# Side-chain substitutions in an antibody Fv against a Spo0E family phosphatase

## The target and its site

The target was a *Brevibacillus* protein of the Spo0E family of aspartyl-phosphate phosphatases, possibly represented here by one domain.

Target sequence: MLNGLQILDLLRETENKMLHLHKAIDRVSNEPDFRESVSVLTEVVRDYQMQLDKMKHALRNVEITNQHQQHGNQEHQNTQH

Starting Fv: VH: EVQLVESGGGLVQPGGSLRLSCVASGFDISDSELNWVRQAPGKGLEWLSYIIYERANIYYADSVKGRFTISRDNAKNSMYLQMNSLRAEDTAVYYCVRKALFPFLQGLNDDLYSWGQGTLVTVSS VL: DIVMTQSPLSLPVTPGEPASISCRSSQSLLRKDNNLLDWYLQKPGQSPQLLIYLASLRESGVPDRFSGSGSGTDFTLKISRVEAEDVGVYYCMQSLRGRTFGQGTRLEIK

This is the structural model for those sequences.
Amino acid sequence: MLNGLQILDLLRETENKMLHLHKAIDRVSNEPDFRESVSVLTEVVRDYQMQLDKMKHALRNVEITNQHQQHGNQEHQNTQH
Amino acid sequence: EVQLVESGGGLVQPGGSLRLSCVASGFDISDSELNWVRQAPGKGLEWLSYIIYERANIYYADSVKGRFTISRDNAKNSMYLQMNSLRAEDTAVYYCVRKALFPFLQGLNDDLYSWGQGTLVTVSS
Amino acid sequence: DIVMTQSPLSLPVTPGEPASISCRSSQSLLRKDNNLLDWYLQKPGQSPQLLIYLASLRESGVPDRFSGSGSGTDFTLKISRVEAEDVGVYYCMQSLRGRTFGQGTRLEIK
């Protein structure tokens, strides 16, 4: 079972792959032979991005909790010195 | 911090042309859908145009199609609106609007949409 | 061409009381499981700001007294207890095909 931090890392990794796909589509977007392909891929990416927007909303609190845990860990690390 | 700053507004005669610029900072616009929205004085909002890729997936409202051209220059982190054959009814504040396409590559509490402050275009004799 | 119709166009409200704004589209805004309907607020002298996206999801920093509901063609924005800072013009917007704002609803304190 993935925890909230592991889910965020997976989503960010997936989104980075989607960014590379977006840049590839952009590079071929002016080619006449690719017009229909660009349209189809754009709709697929759009549907996927709507799901990511919903997940971002659902996971909004996870980043705040991670920041509090990281600050606590930094205090313990500093006291070891 | 994400910021969008419009410029290029001003007074122009009917039939004239004007080019608006929108410069972004705090993010790479290549990850963004970019939009122009206007609001005539005392009136409601009108979504004019958006652009997803540098040369594709461009939308225009019927009110401006054929007269206005949206473009983006990802290398300069900028978007533009070329306005030709201007009419009195084009008088409005023009807003640059960005939608983040990759929400997890930015902070989870960052807004999905960002609006500039607007630039005033006045078309009058 | 998707037409967005808001009602009422003017909404005077007593502070502390609820408010409700209706938005109707000429076509269903449902794409798969998502309603492509957003709500914006423009406070006096400011740029518009997003309140609600995908019909019911609050944008970051938006108070929980704002809620969106509805599906298909009929959508509602509710404010459970209106505060003075809520004054402004509220717009719904569809993003299924192009983008189209409703006419706006001016919320005022009476």

The site was almost entirely helical, mixing hydrophobic residues (L8, L11, M18, I25, M50, L52, L59) with acidic ones (E15, D26, E43, D47, D53) and basic ones (R46, K54, K56, R60). CDR-H3 reached in around E15 and K56, CDR-H2 lay near H22, and the light chain ran from E43 to R60.

All structures were modelled, and every effect on binding was a computational judgement of the predicted interface, not a measurement. Antibody residues are numbered sequentially along each chain and marked VH or VL; unmarked residues belong to the target. Each mutant was built on and compared with the incumbent, the best design up to that point.

## CDR-H2, CDR-H3 and the light-chain loops

The first mutant, VL D33→Y/L96→I, was predicted to leave binding about unchanged, and the starting design remained the incumbent. The aspartate had made no steady contact, and the tyrosine only grazed K54. Isoleucine gave up the leucine's backbone hydrogen bond to R46 at no evident net cost.

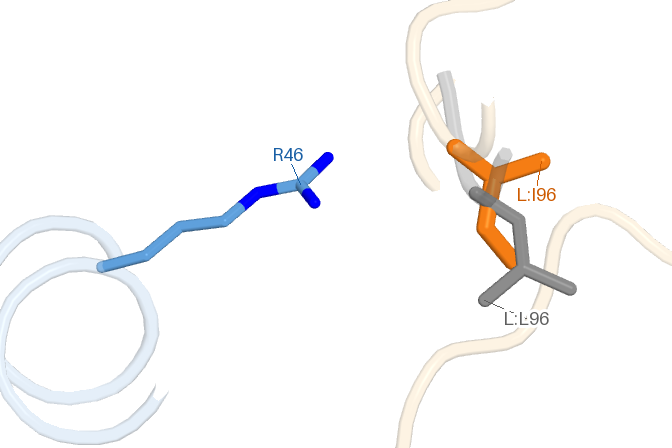
VL L96→I beside R46, with the old side chain in gray, the new one in orange and target residues in blue. Throughout, dashed lines are the polar contacts of just the one model drawn; the text follows the consensus of the predictions, so the two can differ.

VH I52→R/L105→K gave a predicted gain and became the incumbent. The isoleucine had scarcely reached H22, whereas arginine hydrogen-bonded to Q49, despite lying near the like-charged R46. Lysine kept the backbone bond to E15 but lost the leucine's packing against E15, N16 and L19. The new bond, or positive charge near E15, may have helped, but the substitutions were not separated.

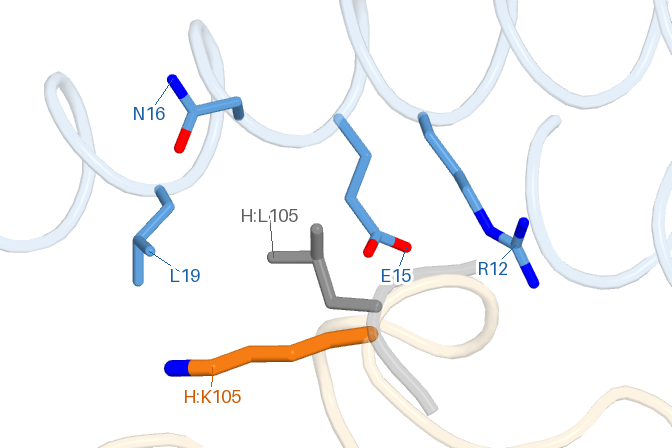
VH L105→K with R12, E15, N16 and L19.

With VH R52→Y/Y53→L, binding was predicted to improve, and both substitutions were carried forward. Tyrosine at VH 52 preserved the Q49 bond, rested against H22 and V45, and removed a positive charge near R46. Leucine at VH 53 still met H22 and I25, but surrendered contact with D26 and a hydrogen bond to T42. The pair may have fitted this partly hydrophobic patch more comfortably.

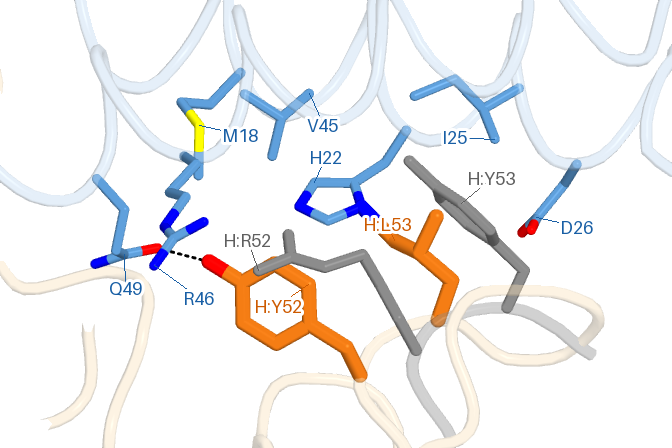
VH R52→Y/Y53→L with M18, H22, I25, D26, V45, R46 and Q49.

VH L101→I/VL R31→K produced a predicted loss and was set aside. Isoleucine met M18 in place of the leucine's packing and backbone bond with Q49. The arginine had formed salt bridges to both E43 and D47 while lying against M50; lysine retained only E43. A broad guanidinium group spans neighbouring acids more readily than an amine, although either substitution could have been responsible.

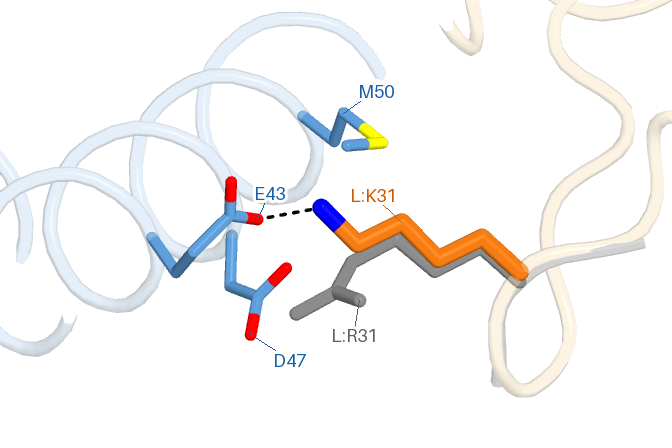
VL R31→K with E43, D47 and M50.

Predicted binding held steady with VH L108→F/VL Y53→F, so the incumbent stayed. Phenylalanine at VH 108 extended the contact with L59 to L8 and L11, without a net benefit. The ring at VL 53 still lay against D53 and H57, suggesting that its hydroxyl was dispensable.

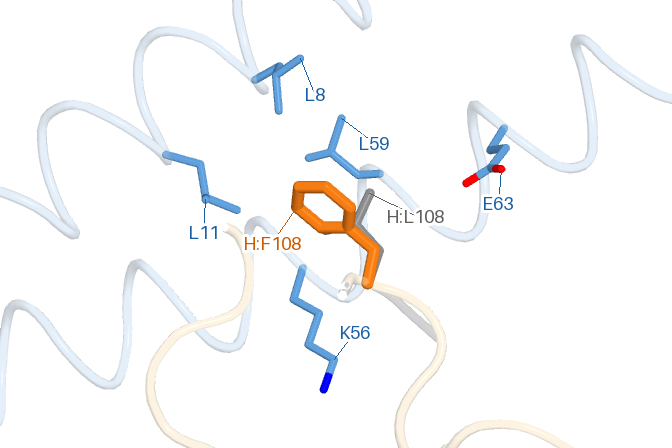
VH L108→F with L8, L11, K56, L59 and E63.

VH Y52→R/F104→L was predicted to improve binding and replaced the incumbent. The restored arginine only brushed H22, losing the tyrosine's contacts with V45 and Q49. At VH 104, phenylalanine had touched L8 and R12; leucine settled against L11, R12 and E15, keeping the backbone bond to E15. Meanwhile VH L53 gained packing with D26, and the backbones of VH E54 and VH R55 bonded to it. A better-seated pair of loops was a plausible cause, though neither substitution could be credited alone.

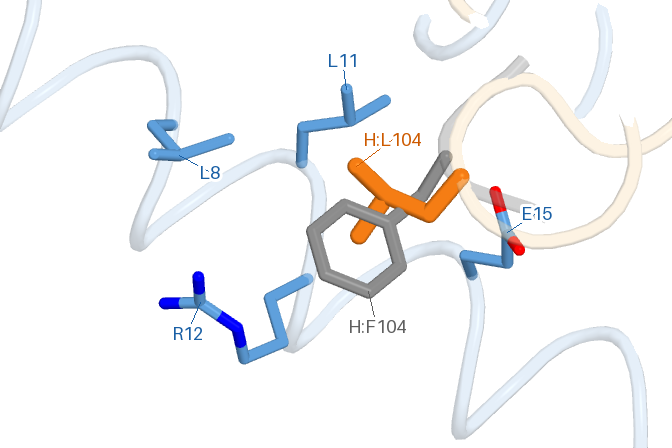
VH F104→L with L8, L11, R12 and E15.

## Around D26, D47 and D53

A predicted loss followed VH R55→T/L112→Y, and neither was kept. Threonine lost the backbone bond to D26 and merely skirted S29 and N30, while VH L53 also withdrew from D26. Tyrosine added packing and a hydrogen bond to D53, which the leucine had hardly reached. That addition may have been outweighed by the looser hold on D26.

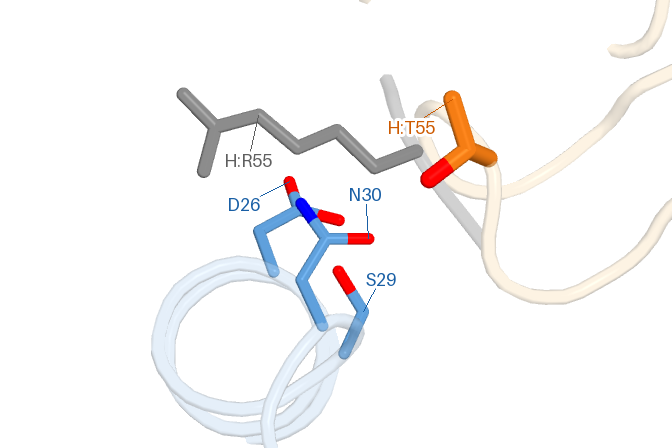
VH R55→T with D26, S29 and N30.

VH N57→G/K99→R made no appreciable predicted difference and was not adopted. Glycine removed the asparagine's packing and hydrogen bond with T42. Arginine maintained the salt bridge to D53 and also leaned on Q49, while VH R52 gained bonds to H22 and Q49. These changes may have offset one another.

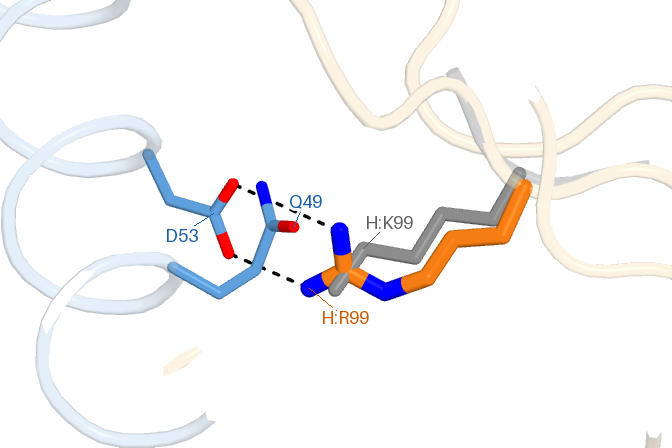
VH K99→R with Q49 and D53.

VH L108→R/VL R31→S was predicted to impair binding, leaving the incumbent in place. Arginine largely lost the leucine's hydrophobic contact with L59. Serine, short and uncharged, lost the salt bridges to E43 and D47 and the packing against R46 and M50. This echoed the lysine result at VL 31, though both tests included another substitution.

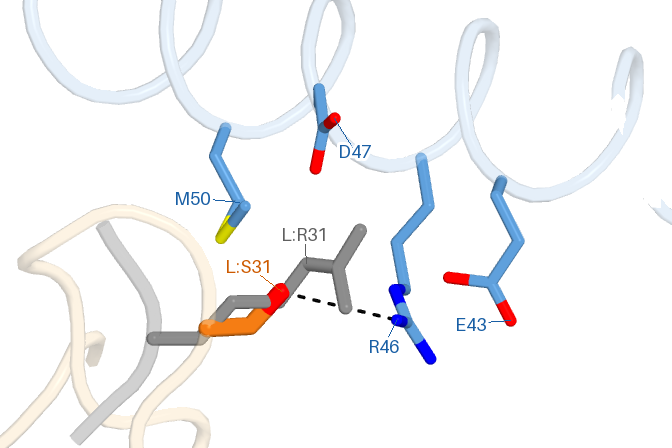
VL R31→S with E43, R46, D47 and M50.

## Around K56, H57 and L59

For VH L108→I/VL Y53→G the outcome was a predicted loss, and the pair was dropped. Isoleucine retained L59 and added packing and a backbone bond with R60. Glycine removed the ring that had rested on H57, and nearby VL L57 lost contact with K54. The missing ring appeared the likelier cause.

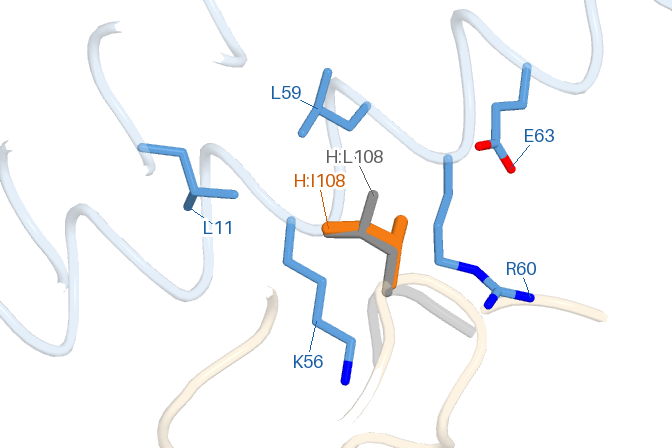
VH L108→I with L11, K56, L59, R60 and E63.

VH R52→S/VL Y53→R was predicted to impair binding and was not retained. Serine had no steady contact where arginine had skimmed H22, and CDR-H2 rearranged, with VH E54 taking over I25 and D26 from VH L53. Arginine at VL 53 traded packing on H57 for a salt bridge to D53. Even a complementary charge thus seemed a poor replacement for the ring, although the disturbed heavy-chain loop could also explain the result.

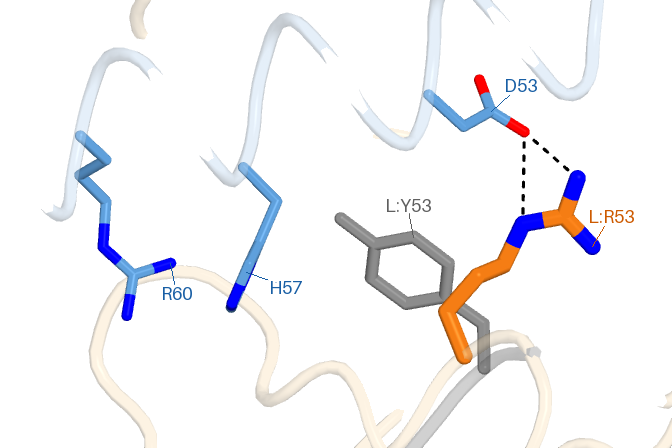
VL Y53→R with D53, H57 and R60.

VH P103→G/VL E59→Y brought a large predicted loss, and the incumbent stood. Proline had nestled against L11, L52 and K56; glycine offered only a backbone bond to E15. VH F102 also lost H22, and VH L53 lost I25 and D26. Both residues at VL 59 were marginal to R60, so the likelier cause was removal of proline, which supplies hydrophobic surface and restrains a loop.

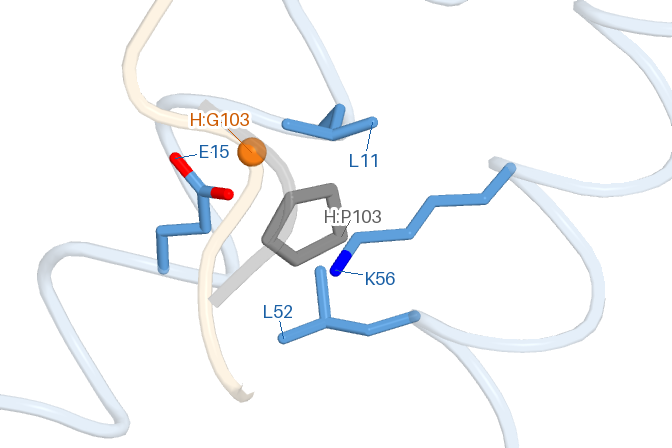
VH P103→G with L11, E15, L52 and K56.

VL Y53→E/L96→Q was discarded after a large predicted loss. Glutamate abandoned H57 and placed a negative charge beside D53. Glutamine kept the leucine's backbone bond to R46 and added a further hydrogen bond to it. Repulsion combined with the missing ring probably dominated, consistent with the other non-aromatic residues tried at VL 53.

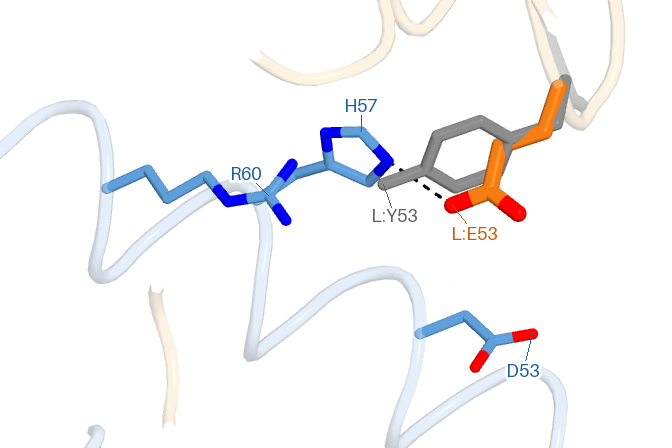
VL Y53→E with D53, H57 and R60.

VH L108→I/VL L96→I was predicted to be roughly neutral and did not displace the incumbent. Isoleucine at VH 108 added R60 to the L59 contact, and this time the backbone bond from VL 96 to R46 survived. Tolerance of VH L108→I here strengthened the inference that VL Y53→G had caused the earlier loss.

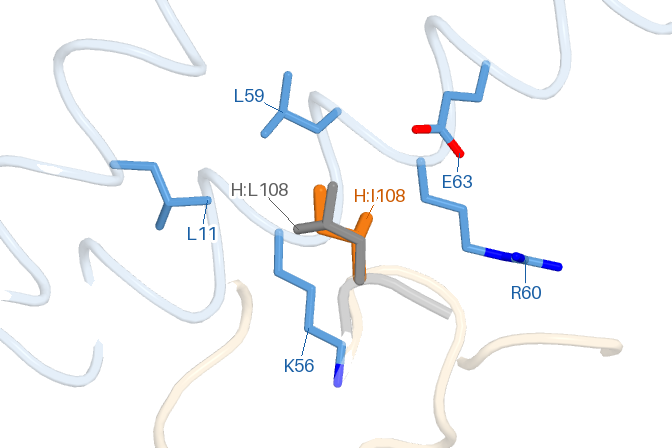
VH L108→I with L11, K56, L59, R60 and E63.

VH N109→D/VL L54→N left predicted binding much the same and was not carried forward. VH 109 remained peripheral to R60. Asparagine at VL 54 gave up the leucine's packing against M50 and most of its contact with K54, and VL S95 lost its backbone bond to R46. The contacts did not explain why this cost so little.

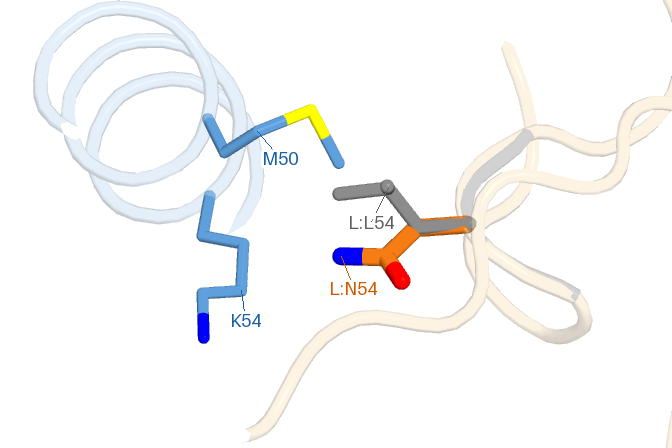
VL L54→N with M50 and K54.

## What the target asks of a binder

The best design was the sixth mutant, which differed from the start by VH I52→R/Y53→L/F104→L/L105→K. Its interface was modelled with confidence, and it showed a large predicted gain over the starting Fv.

Final Fv: VH: EVQLVESGGGLVQPGGSLRLSCVASGFDISDSELNWVRQAPGKGLEWLSYIRLERANIYYADSVKGRFTISRDNAKNSMYLQMNSLRAEDTAVYYCVRKALFPLKQGLNDDLYSWGQGTLVTVSS VL: DIVMTQSPLSLPVTPGEPASISCRSSQSLLRKDNNLLDWYLQKPGQSPQLLIYLASLRESGVPDRFSGSGSGTDFTLKISRVEAEDVGVYYCMQSLRGRTFGQGTRLEIK

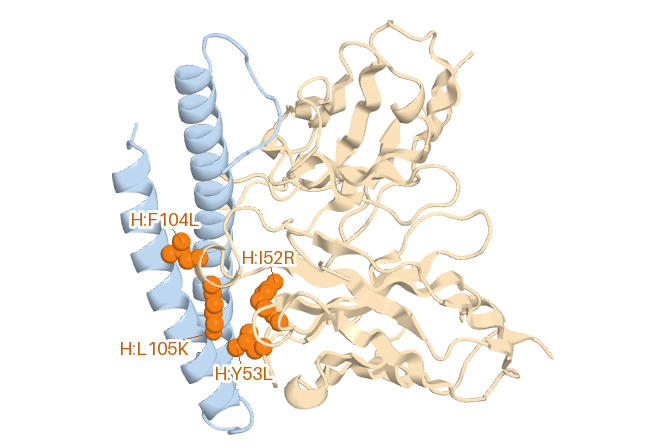
The final complex, with the target in pale blue, the Fv in pale orange and side chains differing from the start as orange spheres.

Because substitutions came in pairs, preferences at single positions remained inferences. The predictions favored a largely hydrophobic CDR-H3 tip: VH L101 against Q49, VH F102 against M18, L19 and H22, VH P103 against L11, L52 and K56, and VH L104 against L11, R12 and E15, followed by VH K105. Leucine, isoleucine or phenylalanine served at VH 108 beside L59. In CDR-H2, they favored leucine at VH 53 and backbone bonds to D26, with arginine or tyrosine at VH 52.

The target's acids were best met by positive side chains: arginine at VL 31 for E43 and D47, supported by VL K32, and lysine or arginine at VH 99 for D53. Beside H57, the predictions favored an aromatic ring at VL 53. They weighed most heavily against glycine at VH 103 and an acid at VL 53, and also against replacing VL R31 or introducing arginine at VH 108.